User: The target is a DUF465 domain-containing protein from Enterococcus, and the binder is a nanobody. Residues are numbered sequentially along each chain. Structures and outcomes here are all computed, not measured: each effect comes from comparing the interface scores a structure prediction model gives to two designs.
Target sequence: MTTEFEVKMKQLHDKYGNLTLEERKAMRECLRKRYPLTFRRTESLKHDIVRLEAKRTQLELDGKHETDLSEVEKKVLEKKEAFLKLLVEVKKKEERR
Starting nanobody, the first baseline: QVQLVESGGGLVQPGGSLRLSCVASGFTSDNYSTNWFRQAPGKEREFVAGVFSSVDYTYYADSVKGRFTVSRDDAKNTVYLQMNSLKPEDTGVYYCKRRDFDRGLVLWGQGTQVTVSS

The predicted pose of the binder on its target:
């Protein structure tokens, strides 16, 4: 069974998710050292994504809150897309150096 | 055949440590979430900790923050839950759940018993 949330998550991964684990670690260190305002924002987005995903997972397990589940899923997607866009922007800046 | 298997549970004294493993077989993906849940007798399952691979970030219930750590070994398709400073209230059956967003699969493991008793 494939939900609308799962389809949209796959679409984001296909569009933006091209960094290896090691590249993601290096990107985080680059952000911390060279792009401190972007670093603060990406860490805030990570915190939000983690918190919302925990809430989404509990709502899904409970099976009682379809409207709440849909709202949280939308927020996860929005926050994840914002996060990925920021990483792509930094990657482009670094490739020009 | 696609499956998810937990291991590493056992009996420990308060203050002890255990490391749980959640092994996924039959698929590979770097777009997934793996979450640990636990269930004490007579209670509903509750979220413990998880990882969201696409943002490479882990997250924890308040009751376990600072004591439990989630980590990954993608070569073995395994997610770990390192449990330190265990307390009697951590007792229960621990389950892992994995959602593979690329394939649309959701799997639960069979559970592994963790008992913390003096």
């Amino acid at each position: 069974m494939t939900t609308e949330f799962e389809v949209k998550m796959k679409q984001l991964h296909d569009k933006y998710g091209n960094l290896t684990l090691e590249e993601r670690k290096a990107m985080r260190e680059c952000l911390r050292k060279r792009y401190p305002l972007t670093f603060r924002r990406t860490e805030s987005l990570k915190h939000d994504i983690v918190r919302l995903e925990a809430k989404r997972t509990q709502l899904e397990l409970d099976g009682k809150h379809e409207t709440d589940l849909s709202e949280v899923e939308k927020k996860v997607l929005e926050k994840k897309e914002a996060f990925l866009k920021l990483l792509v922007e930094v990657k482009k800046k670094e490739e020009r150096r | 055949q696609v499956q998810l298997v937990e291991s590493g549970g056992g009996l420990v004294q308060p203050g002890g440590s255990l490391r749980l493993s959640c092994v996924a077989s039959g698929f590979t993906s770097d777009n997934y979430s793996t979450n640990w849940f636990r269930q004490a007798p007579g209670k509903e399952r509750e979220f413990v900790a998880g990882v969201f691979s696409s943002v490479d970030y882990t997250y924890y219930a308040d009751s376990v923050k600072g004591r439990f750590t989630v980590s990954r070994d993608d070569a073995k398709n395994t997610v770990y839950l390192q449990m330190n400073s265990l307390k009697p209230e951590d007792t229960g059956v621990y389950y892992c759940k994995r959602r593979d967003f690329d394939r649309g699969l959701v799997l639960w493991g069979q559970g592994t018993q963790v008992t913390v008793s003096s």
Take a design with two replacements, V to A at position 55 and F to L at position 101. What do they do?

Expert: V55, in CDR2, packs against the target's I49 and F83. F101, in CDR3, sits against the target's F5, E6 and M9. With both replaced, the design is less likely to bind, by the model, and the baseline stays. The prediction settles on no dependable placement, so there are no new contacts to read. Both replacements remove something, bulk at 55 and an aromatic ring at 101, which may be why, but the pair can't show which matters more.

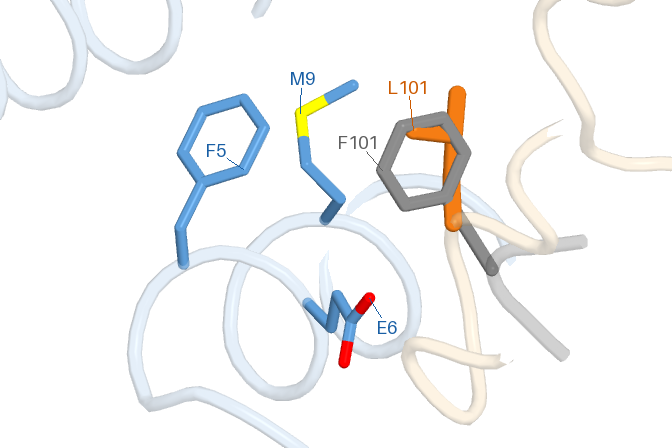
The replacement of F by L at position 101, laid onto the earlier design's pose, with the old side chain in gray, the new one in orange and the target's F5, E6 and M9 in blue. The close-ups each come from a single predicted structure, whose polar contacts are dashed; a bond that most other predictions lack is treated as absent in the text.

User: What about D to F at position 102, on the same baseline?

Expert: D102 is in CDR3, near the target's D14, and two negative charges in proximity are usually unfavorable. Even so, the replacement is predicted to destabilize the complex, by a large margin, and D102 stays. The model no longer finds a dependable pose. Relief from like charge would suggest the opposite result, so the contacts don't explain this one.

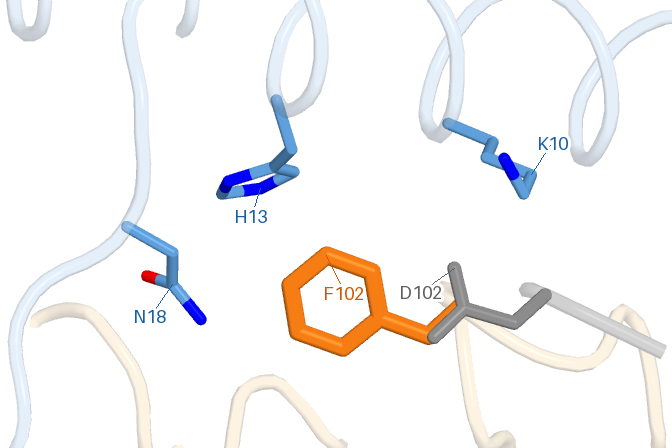
The replacement of D by F at position 102, with the target's K10, H13 and N18.

User: Next, two replacements in CDR2: F to I at position 52 and Y to W at position 59.

Expert: In the baseline, F52 packs on the target's M9, I49 and E53, while Y59 lies against V50, E53 and A54. The predicted effect of the pair is negative, so neither is kept. Again no trustworthy pose emerges. Isoleucine lacks F52's ring and tryptophan is bulkier than Y59, so either could disturb the fit, and the design doesn't separate them.

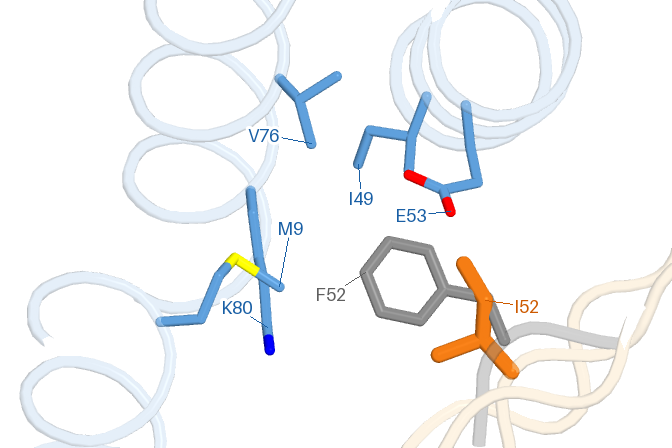
The replacement of F by I at position 52, laid onto the earlier design's pose, with the target's M9, I49, E53, V76 and K80.

User: And G to L at position 104?

Expert: G104, in CDR3, has only slight contact with the target's M1, T2 and E6. Putting leucine there leaves the modelled interaction about as strong as before, and the baseline is unchanged. L104 does pack on the target's T2, E6, V7 and K10, and its backbone hydrogen-bonds to T2. Elsewhere, the backbone hydrogen bond from S53 to the target's R24 disappears, which may offset the gain.

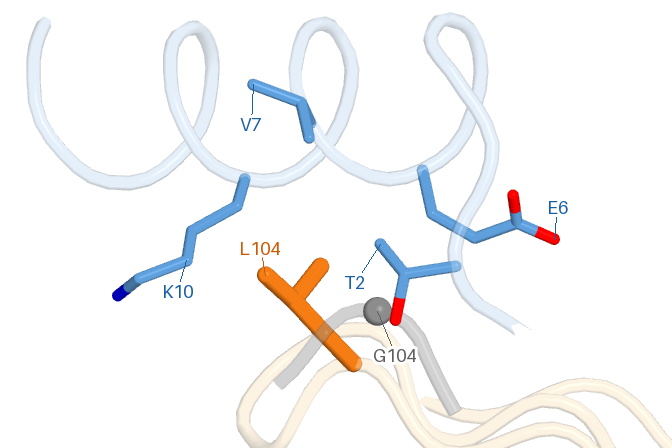
The replacement of G by L at position 104, with the target's T2, E6, V7 and K10.

User: Now combine G to L at position 104 with V to I at position 55.

Expert: V55 touches the target's I49 and F83, and G104 makes the same slight contacts as before. Together, the two replacements make the modelled interaction stronger, and both carry forward into a new baseline. I55 keeps V55's contacts and adds K80, while L104 packs as it did alone. Since G104L by itself changes little, the larger side chain at 55 probably contributes, though V55I is not tested alone.

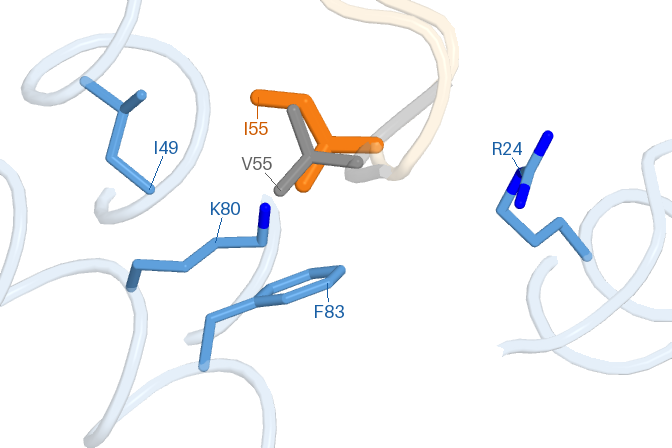
The replacement of V by I at position 55, with the target's R24, I49, K80 and F83.

User: From that baseline, what does N to S at position 31 do?

Expert: N31, in CDR1, packs on the target's H13 and hydrogen-bonds to it. With serine there, the design is far less likely to bind, by the model, so N31 remains. S31 has only marginal contact with H13 and N18, and the hydrogen bond is gone. Serine is also polar but shorter, so lost reach is a likely reason.

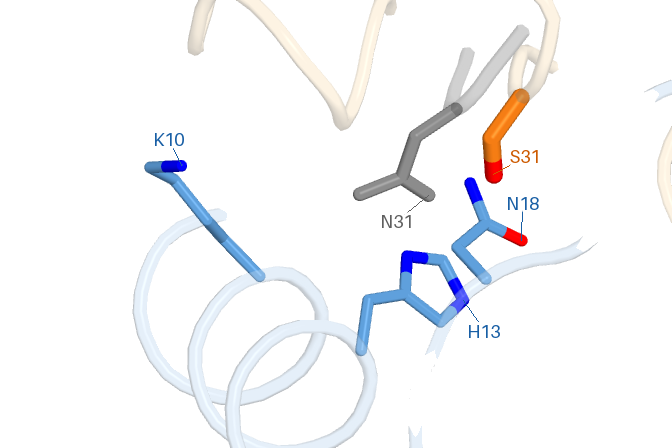
The replacement of N by S at position 31, with the target's K10, H13 and N18.

User: How about S to N at position 53?

Expert: S53, in CDR2, contacts the target through its backbone, which hydrogen-bonds to R24. The replacement is predicted to destabilize the complex strongly, and the baseline keeps S53. Yet N53 retains that same backbone bond. The one listed loss is D56's packing on the target's L21. Asparagine's extra bulk may disturb the loop, but the contacts alone don't account for so large a drop.

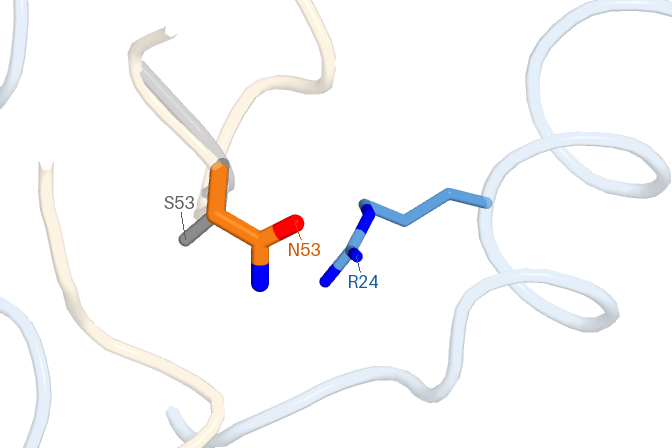
The replacement of S by N at position 53, with the target's R24.

User: Then two together: Y to V at position 57 and F to N at position 101.

Expert: Y57, in CDR2, packs on the target's K46 and V50; F101 is the CDR3 ring against F5, E6 and M9. For this pair the predicted effect is strongly negative, and neither is adopted. The model gives no reliable pose. Asparagine is polar and smaller than the ring it replaces beside F5 and M9, a plausible cause, but the result belongs to the pair.

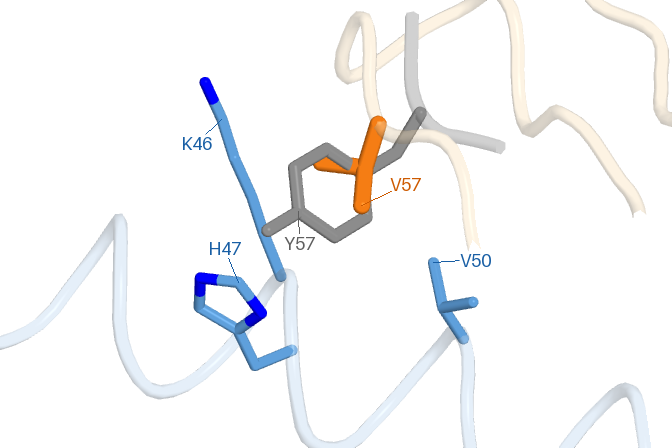
The replacement of Y by V at position 57, with the target's K46, H47 and V50.

User: What happens with R to H at position 99?

Expert: R99, in CDR3, forms salt bridges with the target's E6 and E60, though it also lies near the like-charged R56. Histidine makes the modelled interaction much weaker, so R99 stays. No confident placement remains to inspect. Histidine is shorter and mostly uncharged at neutral pH, so it probably can't replace arginine between two acidic residues.

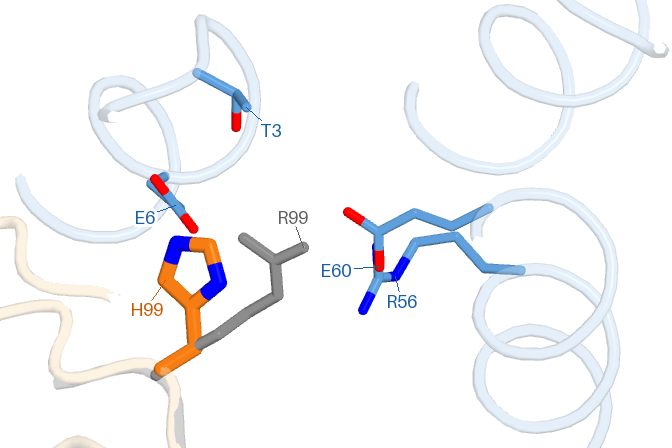
The replacement of R by H at position 99, laid onto the earlier design's pose, with the target's T3, E6, R56 and E60.

User: Position 52 again, this time F to D.

Expert: In the current baseline, F52 packs on the target's M9 and I49. With aspartate, the design is more likely to bind, by the model, and D52 joins the baseline. D52 forms a salt bridge with the target's K80, although it also sits near the like-charged E53. In CDR1, D30 gains a backbone hydrogen bond to R24, and N31 gains one to N18. The new charge pairing with K80 is the likeliest reason.

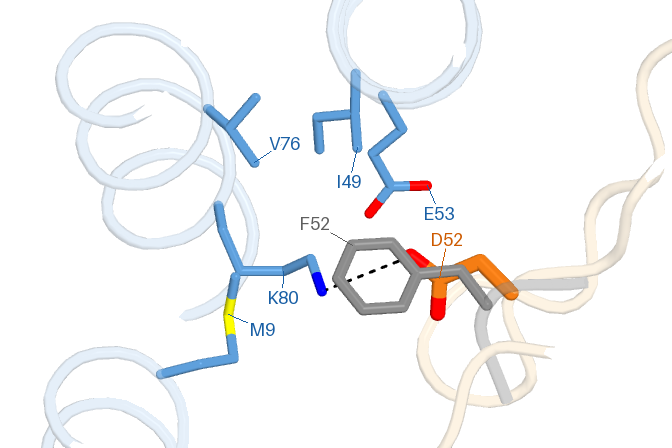
The replacement of F by D at position 52, with the target's M9, I49, E53, V76 and K80.

User: And Y to G at position 57, now on its own?

Expert: Y57 packs on the target's K46, H47 and V50 here. Removing its whole side chain is predicted to stabilize the complex, and G57 is carried forward. G57 itself hardly meets the target. Instead, D30's side chain hydrogen-bonds to the backbone of L21, D56's backbone bonds to K46, and F47 packs on T57. Perhaps the small glycine lets neighboring residues settle better than the bulky tyrosine did.

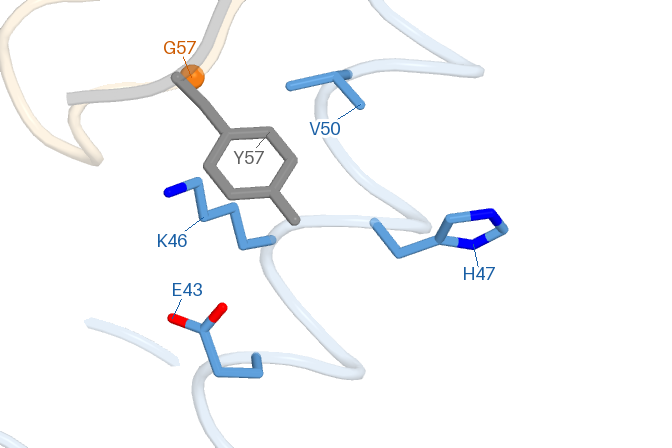
The replacement of Y by G at position 57, with the target's E43, K46, H47 and V50.

User: Try D to P at position 30 with D to G at position 52.

Expert: D30 packs on the target's T20 and L21 and hydrogen-bonds to the backbone of L21 and, through its own backbone, to R24. D52 holds the salt bridge with K80. Losing both aspartates leaves the design less likely to bind, by the model, so both stay. The pose shifts: P30 only packs on R24, and G52 has little more than a brush with V50. The lost hydrogen bonds and salt bridge fit the result, but the two replacements can't be told apart.

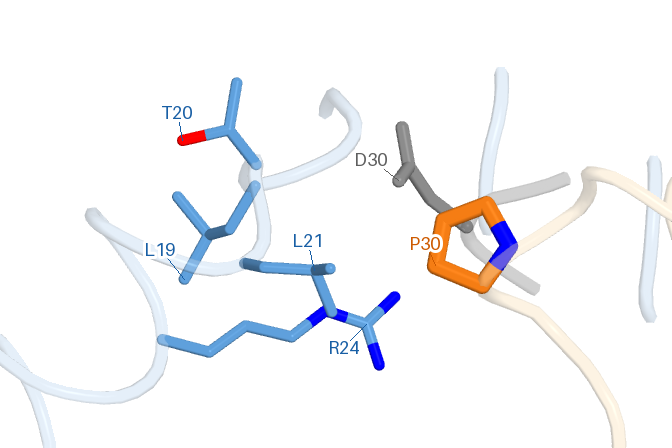
The replacement of D by P at position 30, with the target's L19, T20, L21 and R24.

User: I to L at position 55?

Expert: I55 packs on the target's K46, I49, K80 and F83. Leucine, the same size but branched differently, weakens the modelled interaction, and I55 stays. L55 still meets K46 and F83 and adds R24, but loses I49 and K80. The hydrogen bonds from D30 to L21 and D56 to K46 also go. Shape, rather than greasiness, seems to be the difference.

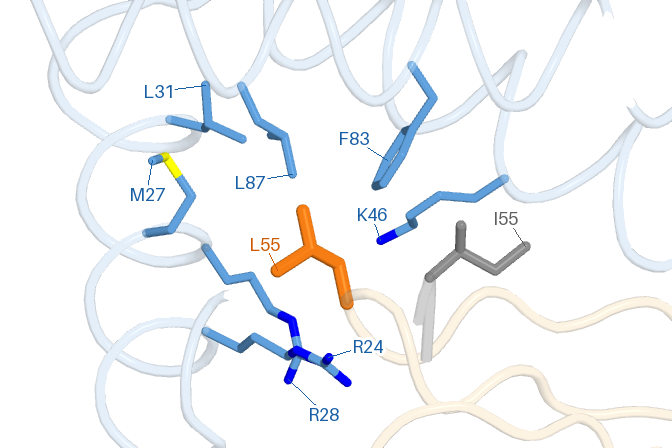
The replacement of I by L at position 55, with the target's R24, M27, R28, L31, K46, F83 and L87.

User: What of T to I at position 28 together with D to E at position 100?

Expert: Neither T28, in CDR1, nor D100, in CDR3, has a steady contact with the target. The predicted effect is close to nil, and the baseline doesn't change. I28 and E100 make no steady contact either. Some hydrogen bonds appear nearby, N31 to G17's backbone and S54 to H13, while F101 trades E6 for H13. Side chains away from the target plausibly have little leverage.

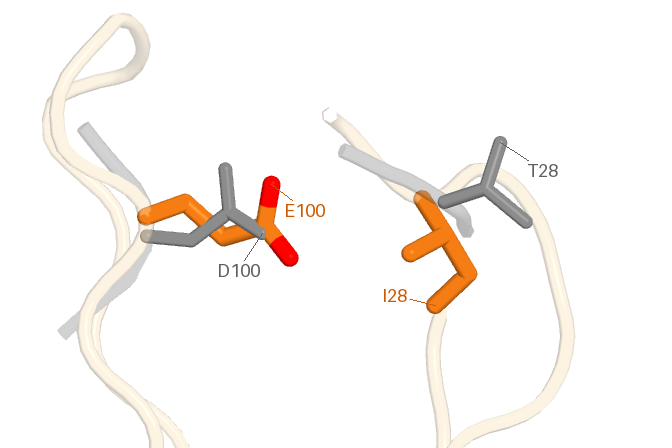
The replacements of T by I at position 28 and D by E at position 100, with no target residue close enough to be drawn.

User: And D to E at position 100 alone?

Expert: D100 still has no steady target contact to lose. By the model, this design is about as likely to bind as the baseline, which stands. E100 finds no partner, and the small rearrangements around it include both gains and losses. The charge is unchanged, in keeping with the flat result.

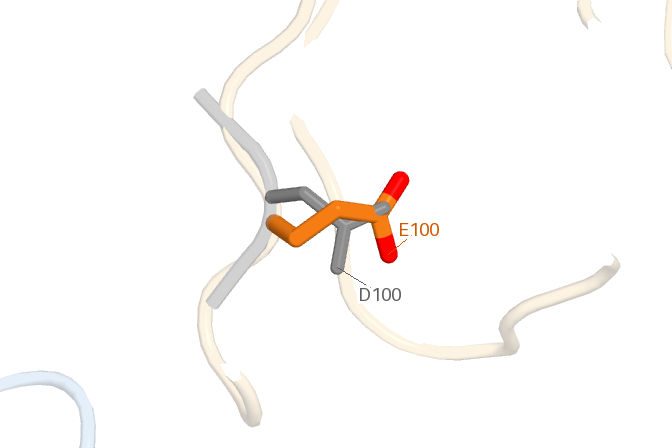
The replacement of D by E at position 100, with no target residue close enough to be drawn.

User: T to I at position 28 alone?

Expert: T28, likewise, touches nothing steadily. The complex is predicted to be neither stabilized nor destabilized to any real degree, so T28 stays. I28 gains no steady contact, which leaves its added greasiness without a target surface to work on.

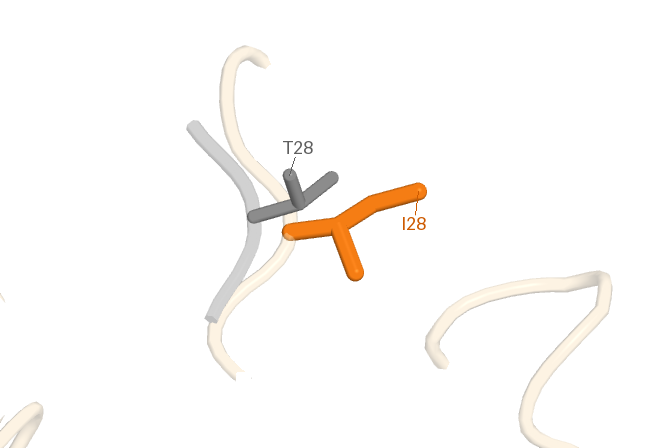
The replacement of T by I at position 28, with no target residue close enough to be drawn.

User: Which design is the best overall, then?

Expert: The baseline carrying V55I, G104L, F52D and Y57G. It is far more likely to bind than the starting nanobody, by the model; whether it really binds is unknown.
Final sequence: QVQLVESGGGLVQPGGSLRLSCVASGFTSDNYSTNWFRQAPGKEREFVAGVDSSIDGTYYADSVKGRFTVSRDDAKNTVYLQMNSLKPEDTGVYYCKRRDFDRLLVLWGQGTQVTVSS

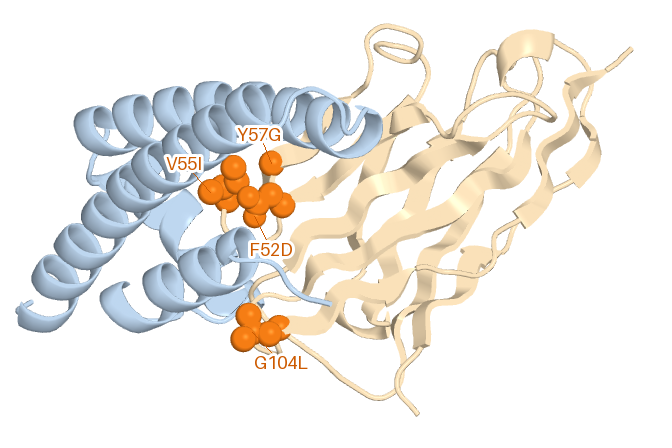
The whole final complex, with the target in pale blue, the binder in pale orange and the side chains that differ from the start as orange spheres.

User: So what does this target want from a binder?

Expert: The predictions favor matching a surface of mixed character. In CDR3, keep a long, positive arginine at 99 for the target's E6 and E60. An aromatic at 101 suits F5 and M9, though both replacements there were tested only in pairs. Leucine at 104 adds packing but little predicted gain alone.

In CDR2, position 52 favors a negative side chain to pair with K80; the evidence against glycine there is shared with D30P. Position 55 favors isoleucine, against I49, K80 and F83: leucine does worse, as does alanine, though only in a pair. Glycine suits 57, and serine is best left at 53.

In CDR1, asparagine at 31 reaches H13 and N18 where serine falls short, and D30 probably helps through L21 and R24. Avoid giving up the charge at 99, and avoid phenylalanine at 102, even though the contacts don't say why. Changes at 28 and 100, away from the target, are predicted to matter little.